# Side-chain swaps in a minibinder against a Catellatospora phosphatase-domain protein

The target is a Catellatospora protein that contains a tyrosine-specific phosphatase domain, and the sequence used here may cover just one domain of it.

Target sequence: MPTTAYVVVWPAPGRLAVMPRPEGGERLADEMANLRGNGVDVVVSALTAPENDALGLRGEDEAVRAAGMRFVSFPIPDFGVPDFAAYRELTGRLAEEVAEGRFVLVHCRGGIGRATVVAGGVLIRLGASAADAVAAIGAARGIPGPETEPQRAILARLAGLAGPR

The binding site is built mostly from loops, with a few helical residues, and it mixes charged side chains with nonpolar ones and glycines. The binder is a helical minibinder of 90 residues.

Starting binder sequence: QKLTPEEKEKNKEAYQELQNQALALARLLHPAMQSADPEIRKKAEEVSKKARNLSYDAQDNYRAGGEVDPTEFQKEMEKVKAEAEAIASQ

In silico complex, binder last:
Amino acid sequence: MPTTAYVVVWPAPGRLAVMPRPEGGERLADEMANLRGNGVDVVVSALTAPENDALGLRGEDEAVRAAGMRFVSFPIPDFGVPDFAAYRELTGRLAEEVAEGRFVLVHCRGGIGRATVVAGGVLIRLGASAADAVAAIGAARGIPGPETEPQRAILARLAGLAGPR
Amino acid sequence: QKLTPEEKEKNKEAYQELQNQALALARLLHPAMQSADPEIRKKAEEVSKKARNLSYDAQDNYRAGGEVDPTEFQKEMEKVKAEAEAIASQ
């Protein structure tokens, strides 16, 4: 069975989803074809290089591109947070993709922690409060995220910069 | 090669149930992760990490086709369950 992508309900021209890590190795190409068949344009991985090695995902970039999608690697330590400046820049670019009608999918290992940091940031850049972004993603995934206090704090920090000046 | 196809299927079913149990424990801990008491928050986050890692490992063992006997996994699940329930009752 293909890995389930959880589409976030949010008013935007494009779409946003979170997902657990795809199956690696021999099934990776099929996973990517399934995502493309569902209309995904951009795949964002928050996995680290050691995780990619362990999970058979070293070839994910090539598999995503071969399926006709764009791949973004944005490694975040498990249960951790990214560099804030890089995070602000990435979420801004991904928000532009969604605002322009594209379908962005974000995965980590479980689709709950790091995926919420990135996808929540995208919603914040589209005008959501941190609370509304987290709630919308949690409703889609069926499990509330993010997973740690630093992860909640980086979303709040981004929302403070994106809101009233 | 000790496992029959029937034993592998039984193991897969066990891991699916273990995954569901682990996710339920993470949900149970969510209010404690937002507690006003920082010691409760810290402990809830520690145990929630254990529960989520168990859910990921259970899913991986399910996808692997039931090759891994779940007995030691079940023992670890019971420990994490007891920790989670103790925190949630505070």
């Amino acid at each position: 069975m293909p890995t389930t992508a959880y589409v976030v309900v949010w008013p935007a021209p494009g779409r946003l989803a979170v997902m657990p890590r795809p199956e690696g190795g021999e099934r990776l190409a099929d996973e990517m074809a399934n995502l493309r068949g569902n209309g995904v344009d951009v795949v964002v991985s928050a996995l680290t290089a050691p995780e990619n090695d362990a999970l058979g995902l070293r070839g994910e970039d090539e598999a995503v591109r071969a399926a006709g999608m764009r791949f973004v690697s944005f490694p975040i330590p498990d249960f951790g947070v990214p560099d804030f400046a890089a995070y602000r820049e990435l979420t801004g670019r991904l928000a532009e993709e969604v605002a322009e009608g594209r379908f962005v999918l974000v995965h980590c290992r479980g689709g709950i922690g790091r995926a919420t940091v990135v996808a929540g940031g995208v919603l914040i850049r589209l005008g959501a409060s941190a609370a509304d972004a987290v709630a919308a993603i949690g409703a889609a995934r069926g499990i509330p995220g993010p997973e740690t206090e630093p992860q909640r704090a980086i979303l709040a920090r981004l929302a403070g910069l994106a809101g009233p000046r | 090669q000790k496992l029959t196809p029937e034993e592998k299927e039984k193991n897969k079913e066990a891991y699916q149930e273990l995954q569901n149990q682990a996710l339920a424990l993470a949900r149970l801990l969510h209010p404690a992760m937002q507690s006003a008491d920082p010691e409760i928050r810290k402990k809830a986050e520690e145990v929630s990490k254990k529960a989520r890692n168990l859910s990921y490992d259970a899913q991986d063992n399910y996808r692997a086709g039931g090759e891994v006997d779940p007995t030691e996994f079940q023992k670890e699940m019971e420990k994490v369950k007891a920790e989670a329930e103790a925190i949630a009752s505070q």

All structures and changes in binding described here come from computation, not from experiment. The starting binder has no reliably modelled position on the target. It serves as the first running best, and each design makes one swap in the running best and is compared with it.

## 1. Lys49 to Leu

What happens when Lys49, in the binder's second helix, becomes leucine?

Result: Predicted affinity is lower, and Lys49 stays. The swap trades a long, positively charged side chain for a branched nonpolar one. Neither version can be placed on the target with confidence, so contacts cannot explain the drop.

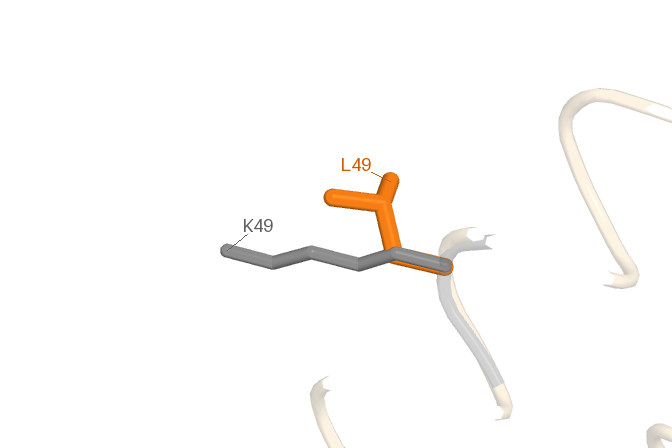
Lys49 to Leu, with the old binder laid onto the new pose, the old side chain gray and the new one orange; target residues, blue in close-ups, are too distant to be drawn here. Here and below, any dashes link polar atoms that lie close in one sampled model; the description keeps to bonds found in a majority of the models.

## 2. Arg63 to Trp

How does the binder fare with tryptophan in place of Arg63, also in helix 2?

Result: Predicted affinity is about the same, so the swap is not kept. With either the charged group or the large aromatic ring, the binding arrangement is uncertain.

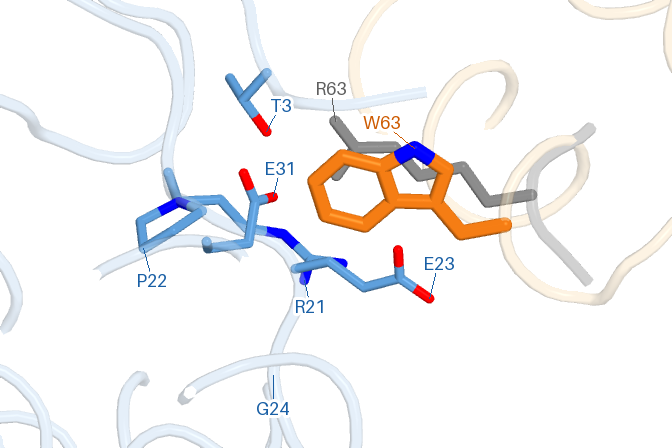
Arg63 to Trp, shown with target residues including Arg21, Pro22 and Glu23.

## 3. Arg27 to Ser

What follows from swapping Arg27, in the binder's first helix, to serine?

Result: There is little change in predicted affinity, and the starting binder remains the running best. A small, neutral, polar side chain leaves the binder's placement unresolved.

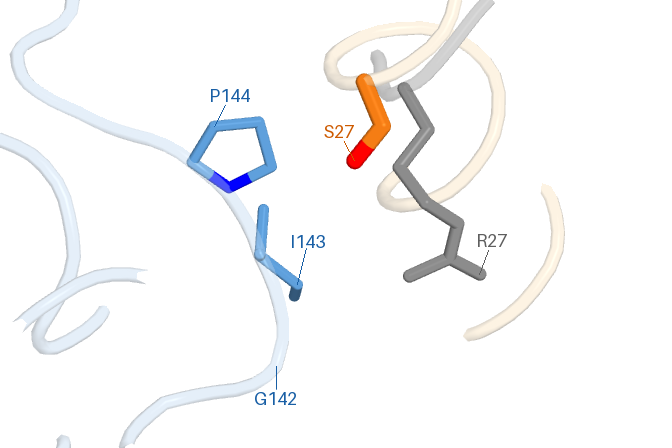
Arg27 to Ser, with target Gly142, Ile143 and Pro144.

## 4. Arg27 to Ile

What if the binder's Arg27 becomes isoleucine?

Result: Predicted affinity again holds roughly level, and Arg27 is retained. A nonpolar side chain does no more than serine to settle where the binder sits.

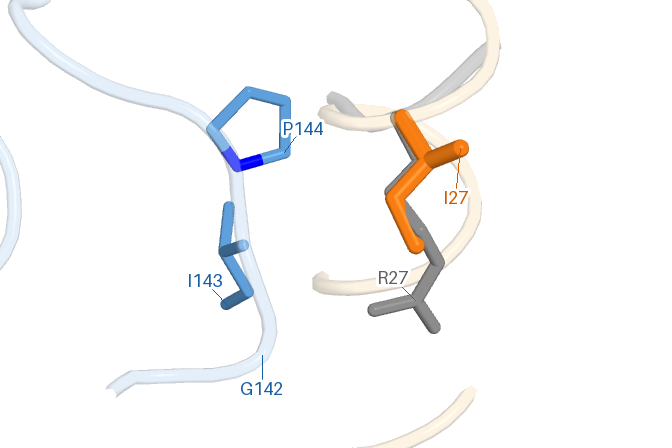
Arg27 to Ile, with target Gly142, Ile143 and Pro144.

## 5. Gln59 to Glu

What is the effect of turning Gln59, in binder helix 2, into glutamate?

Result: Predicted affinity is far higher, and this design becomes the running best. The binder now has a credible modelled position, in which Glu59 just grazes target Arg21 and Arg109. Glutamate has nearly the shape of glutamine but carries a negative charge, so attraction to these arginines probably helps orient the binder. Such light contact does not by itself account for so large a gain.

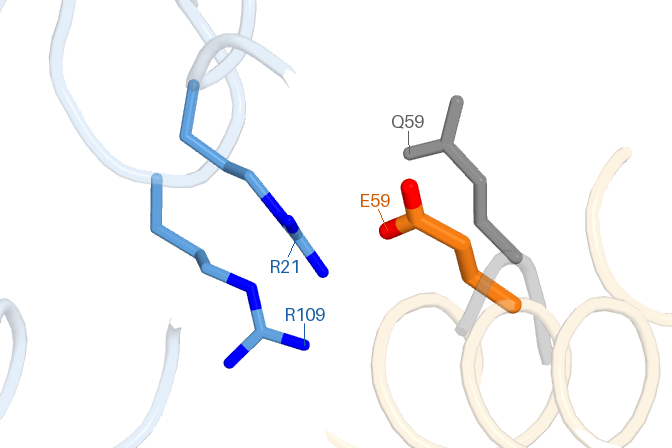
Gln59 to Glu, with target Arg21 and Arg109.

## 6. Leu23 to Arg

With Glu59 carried forward, what does swapping Leu23 to arginine in binder helix 1 do?

Result: The design has far lower predicted affinity, so Leu23 stays. Leucine rests against target Ile143, whereas arginine finds no lasting partner on the target. The likely cost is the loss of a hydrophobic contact, which a charged side chain is poorly suited to replace.

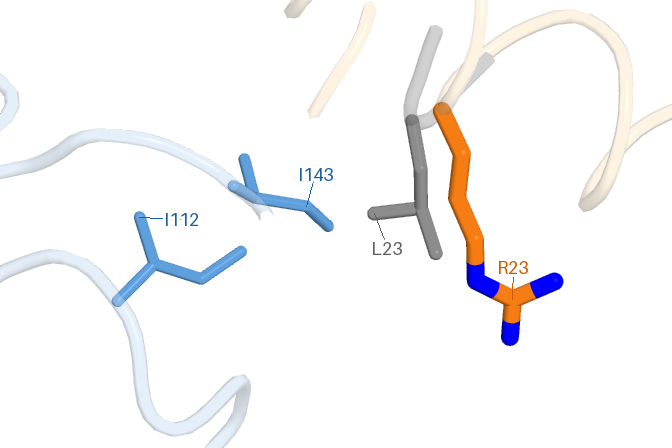
Leu23 to Arg, with target Ile112 and Ile143.

## 7. Tyr56 to Leu

How does leucine compare with Tyr56 in binder helix 2?

Result: The two are about equal in predicted affinity, and Tyr56 is kept. Tyrosine lies against target Arg109; leucine does too, and also meets target Gly110. Elsewhere, binder Asp57 gains a salt bridge to target Arg109, while binder Arg52 comes near the similarly charged target Arg114 and binder Met33 loses contact with target Glu147. These shifts may offset one another, and the aromatic ring itself appears dispensable.

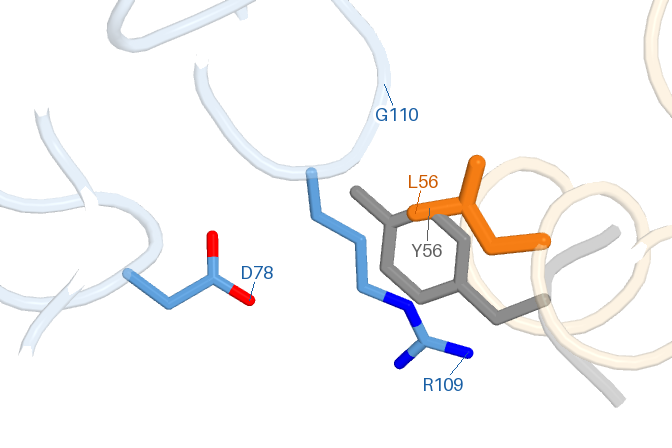
Tyr56 to Leu, with target Asp78, Arg109 and Gly110.

## 8. Arg27 to His

What happens when histidine replaces Arg27 in binder helix 1?

Result: Predicted affinity is lower, and the swap is dropped. In the running best, Arg27 hydrogen-bonds to the backbone of target Gly142 and lies along target Ile143 and Pro144. Histidine keeps only the Pro144 contact, probably because it is too short to reach the rest. Serine and isoleucine may have made little difference earlier because that binder had no settled interface to disturb.

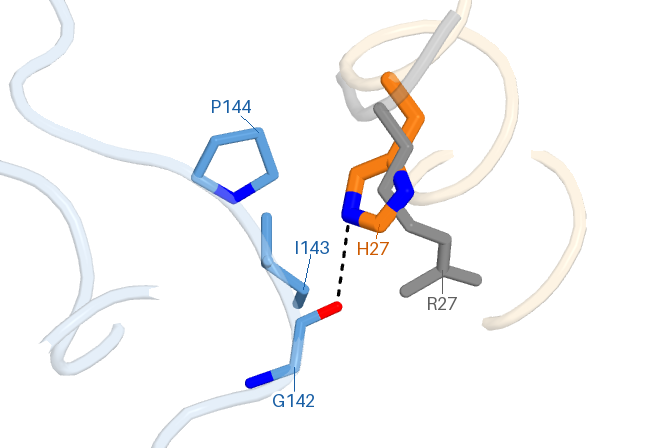
Arg27 to His, with target Gly142, Ile143 and Pro144.

## 9. Asn53 to Asp

How does the binder respond when Asn53, in helix 2, becomes aspartate?

Result: Predicted affinity is far lower, so Asn53 remains. Asparagine only brushes target Phe79, yet with aspartate the binder can no longer be placed reliably. A negative charge may be costly beside that nonpolar ring, but the faint original contact leaves the size of the loss unexplained.

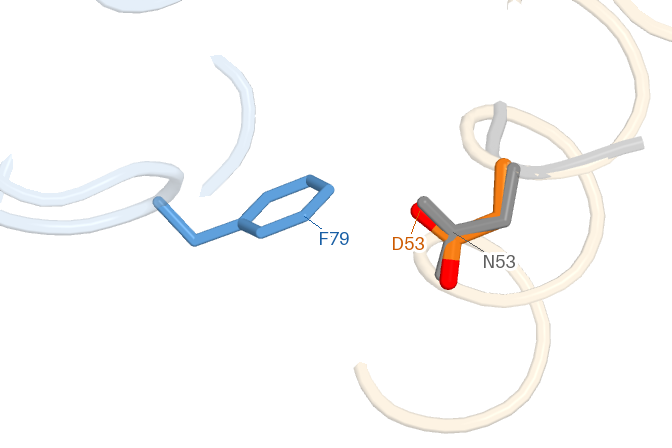
Asn53 to Asp, with target Phe79.

## 10. Tyr56 to Ala

What does alanine do in place of the binder's Tyr56?

Result: It gives far lower predicted affinity and is not kept. Tyrosine leans on target Arg109, while the alanine design has no dependable binding arrangement. Since leucine is tolerated here, the position seems to need enough bulk to reach the arginine, which alanine's methyl group lacks.

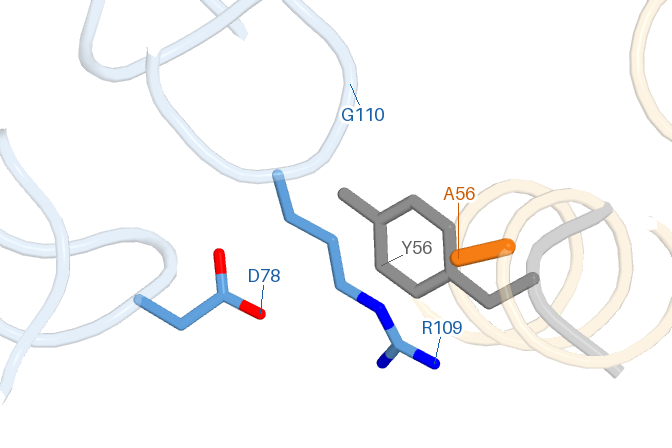
Tyr56 to Ala, with target Asp78, Arg109 and Gly110.

## 11. Glu59 to Leu

What comes of swapping Glu59 to leucine in binder helix 2?

Result: Predicted affinity is lower, and Glu59 stays. Glutamate's light contacts with target Arg21 and Arg109 give way to a glancing one with target Pro20, and binder Arg63 loses its salt bridge to target Glu23.

New interactions do appear: binder Arg52 hydrogen-bonds to the backbone of target Pro144, binder Tyr56 hydrogen-bonds to target Glu147, and binder Asp57 forms a salt bridge with target Arg109. They apparently fail to compensate. Both neutral residues tried at position 59, glutamine and leucine, trail glutamate, which suggests that its charge matters.

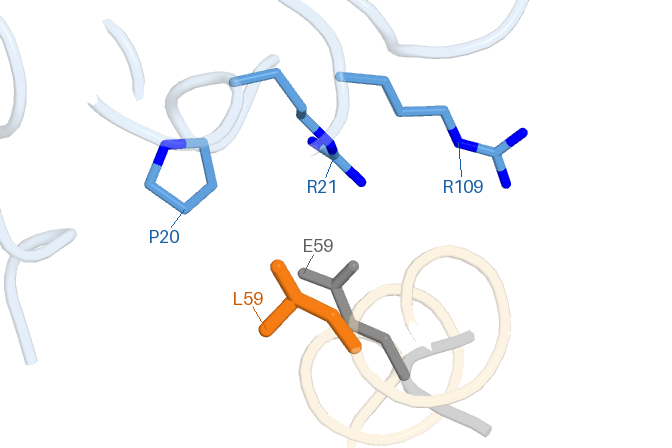
Glu59 to Leu, with target Pro20, Arg21 and Arg109.

## 12. Asp60 to Trp

How does the design fare if Asp60, in binder helix 2, becomes tryptophan?

Result: Its predicted affinity is far lower, leaving the running best unchanged. Asp60 forms a salt bridge with target Arg109, and with tryptophan the binder's position becomes uncertain. The lost charge, the added bulk or both could be responsible.

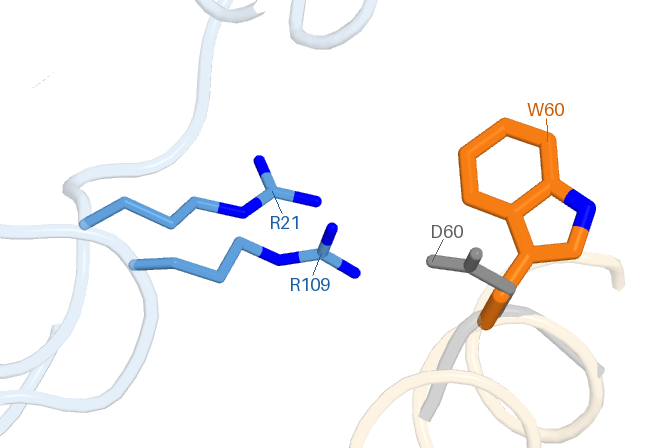
Asp60 to Trp, with the variant laid onto the earlier design's pose and target Arg21 and Arg109 drawn.

## 13. His30 to Phe

What is the effect of phenylalanine in place of His30 in binder helix 1?

Result: Predicted affinity comes out lower, so His30 is retained. Both rings sit against target Pro144, and the contacts offer no explanation for the difference. Aromatic rings often pair well with proline, but the more hydrophobic ring brings no advantage here.

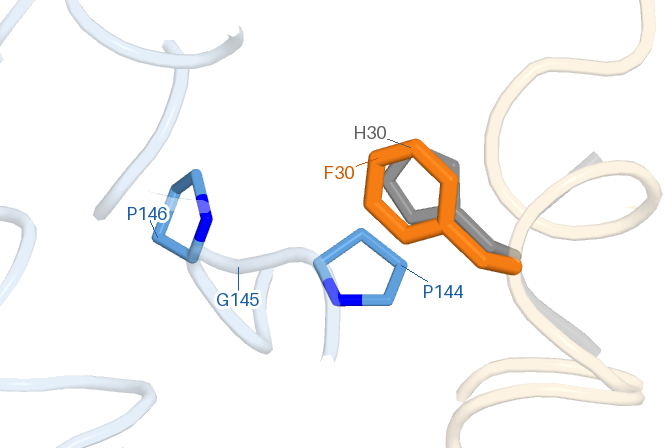
His30 to Phe, with target Pro144, Gly145 and Pro146.

## 14. Arg52 to Met

What happens when Arg52, in binder helix 2, is swapped to methionine?

Result: Predicted affinity is higher, and Met52 joins Glu59 in the running best. Arginine contacts target Phe79 and forms a salt bridge with target Glu147. Methionine gives up that bridge, keeps Phe79 and adds target Ile112, while binder Met33 loses its contact with Glu147. A flexible, nonpolar side chain probably suits this hydrophobic patch well enough to outweigh those losses.

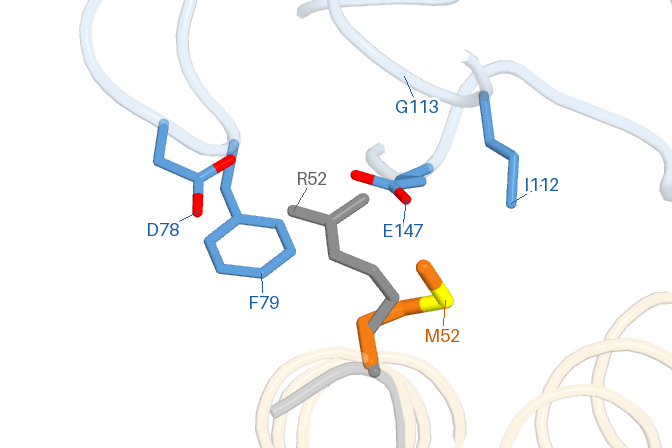
Arg52 to Met, with target residues including Phe79, Ile112 and Glu147.

## 15. Asp60 to Arg

With Met52 in place, what follows from changing the binder's Asp60 to arginine?

Result: Far lower predicted affinity follows, and Asp60 stays. In this running best, aspartate forms salt bridges with target Arg21 and Arg109. Arginine instead brings a positive charge close to Arg109, probably turning attraction into repulsion. Binder Glu45 gains a salt bridge to target Arg152, and binder Arg63 no longer sits near the like charge of target Arg21, but these changes do not rescue the design. Together with the tryptophan swap, this points to a need for negative charge at position 60.

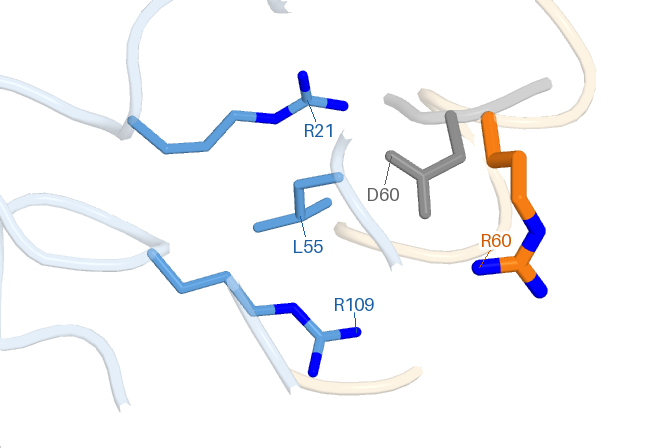
Asp60 to Arg, with target Arg21, Leu55 and Arg109.

## 16. Arg63 to Phe

How does phenylalanine compare with Arg63 in binder helix 2?

Result: Phenylalanine gives higher predicted affinity, and this design becomes the running best. Arg63 lies against target Glu23 and forms a salt bridge with it, but is also close to the positive target Arg21. Phenylalanine rests on both residues without that charge conflict. Binder Glu59 now forms salt bridges with target Arg21 and Arg109, and binder Glu45 does so with target Arg152.

Removing the repulsion may let the helix settle against the target's arginines. Tryptophan also removes the charge, but its neutral result comes from the starting binder, which lacks Glu59 and Met52, so the two rings cannot be compared directly.

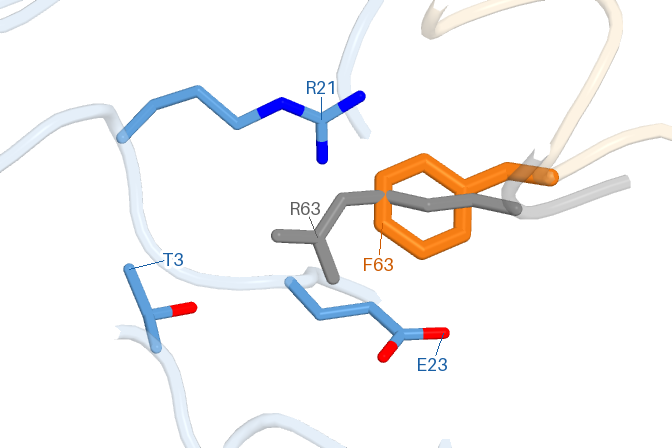
Arg63 to Phe, with target Thr3, Arg21 and Glu23.

## The best design and what the target wants

The best design overall is design 16, which carries Arg52 to Met, Gln59 to Glu and Arg63 to Phe. Its predicted affinity is far higher than that of the starting binder, and its interface is modelled with confidence.

Final binder sequence: QKLTPEEKEKNKEAYQELQNQALALARLLHPAMQSADPEIRKKAEEVSKKAMNLSYDAEDNYFAGGEVDPTEFQKEMEKVKAEAEAIASQ

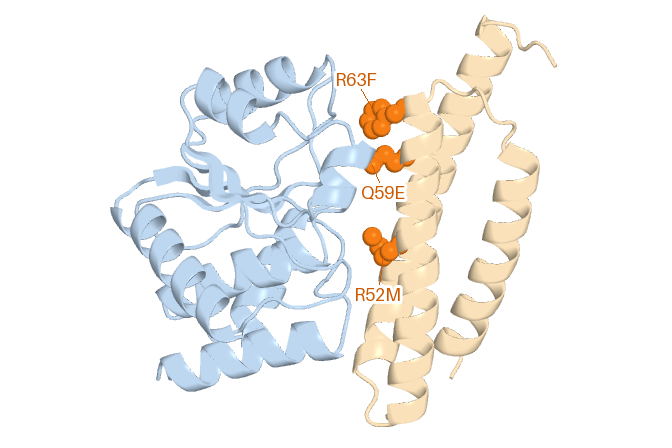
The whole final complex, with the target pale blue, the binder pale orange and the side chains that differ from the start shown as orange spheres.

The predictions favor acidic side chains at binder positions 59 and 60, facing target Arg21 and Arg109. Around them, helix 2 does best with sizeable uncharged residues: tyrosine or leucine at 56 against target Arg109, phenylalanine at 63 against target Arg21 and Glu23, and methionine at 52 against target Phe79 and Ile112. Binder Lys49 also lies on Phe79, and is preferred to leucine in the starting binder. Binder Glu45 reaches target Thr148, the Glu149 backbone and Arg152, although no swap tests its contribution.

On helix 1, the predictions favor leucine at 23 against target Ile143 and histidine over phenylalanine at 30 against target Pro144. Arginine is preferred to histidine at 27, though it is not among the final design's main contacts.

The changes to avoid, according to the predictions, are positive charge facing the target's arginines, loss of either acid at 59 or 60, a very small side chain at 56, arginine at 23 and aspartate at 53.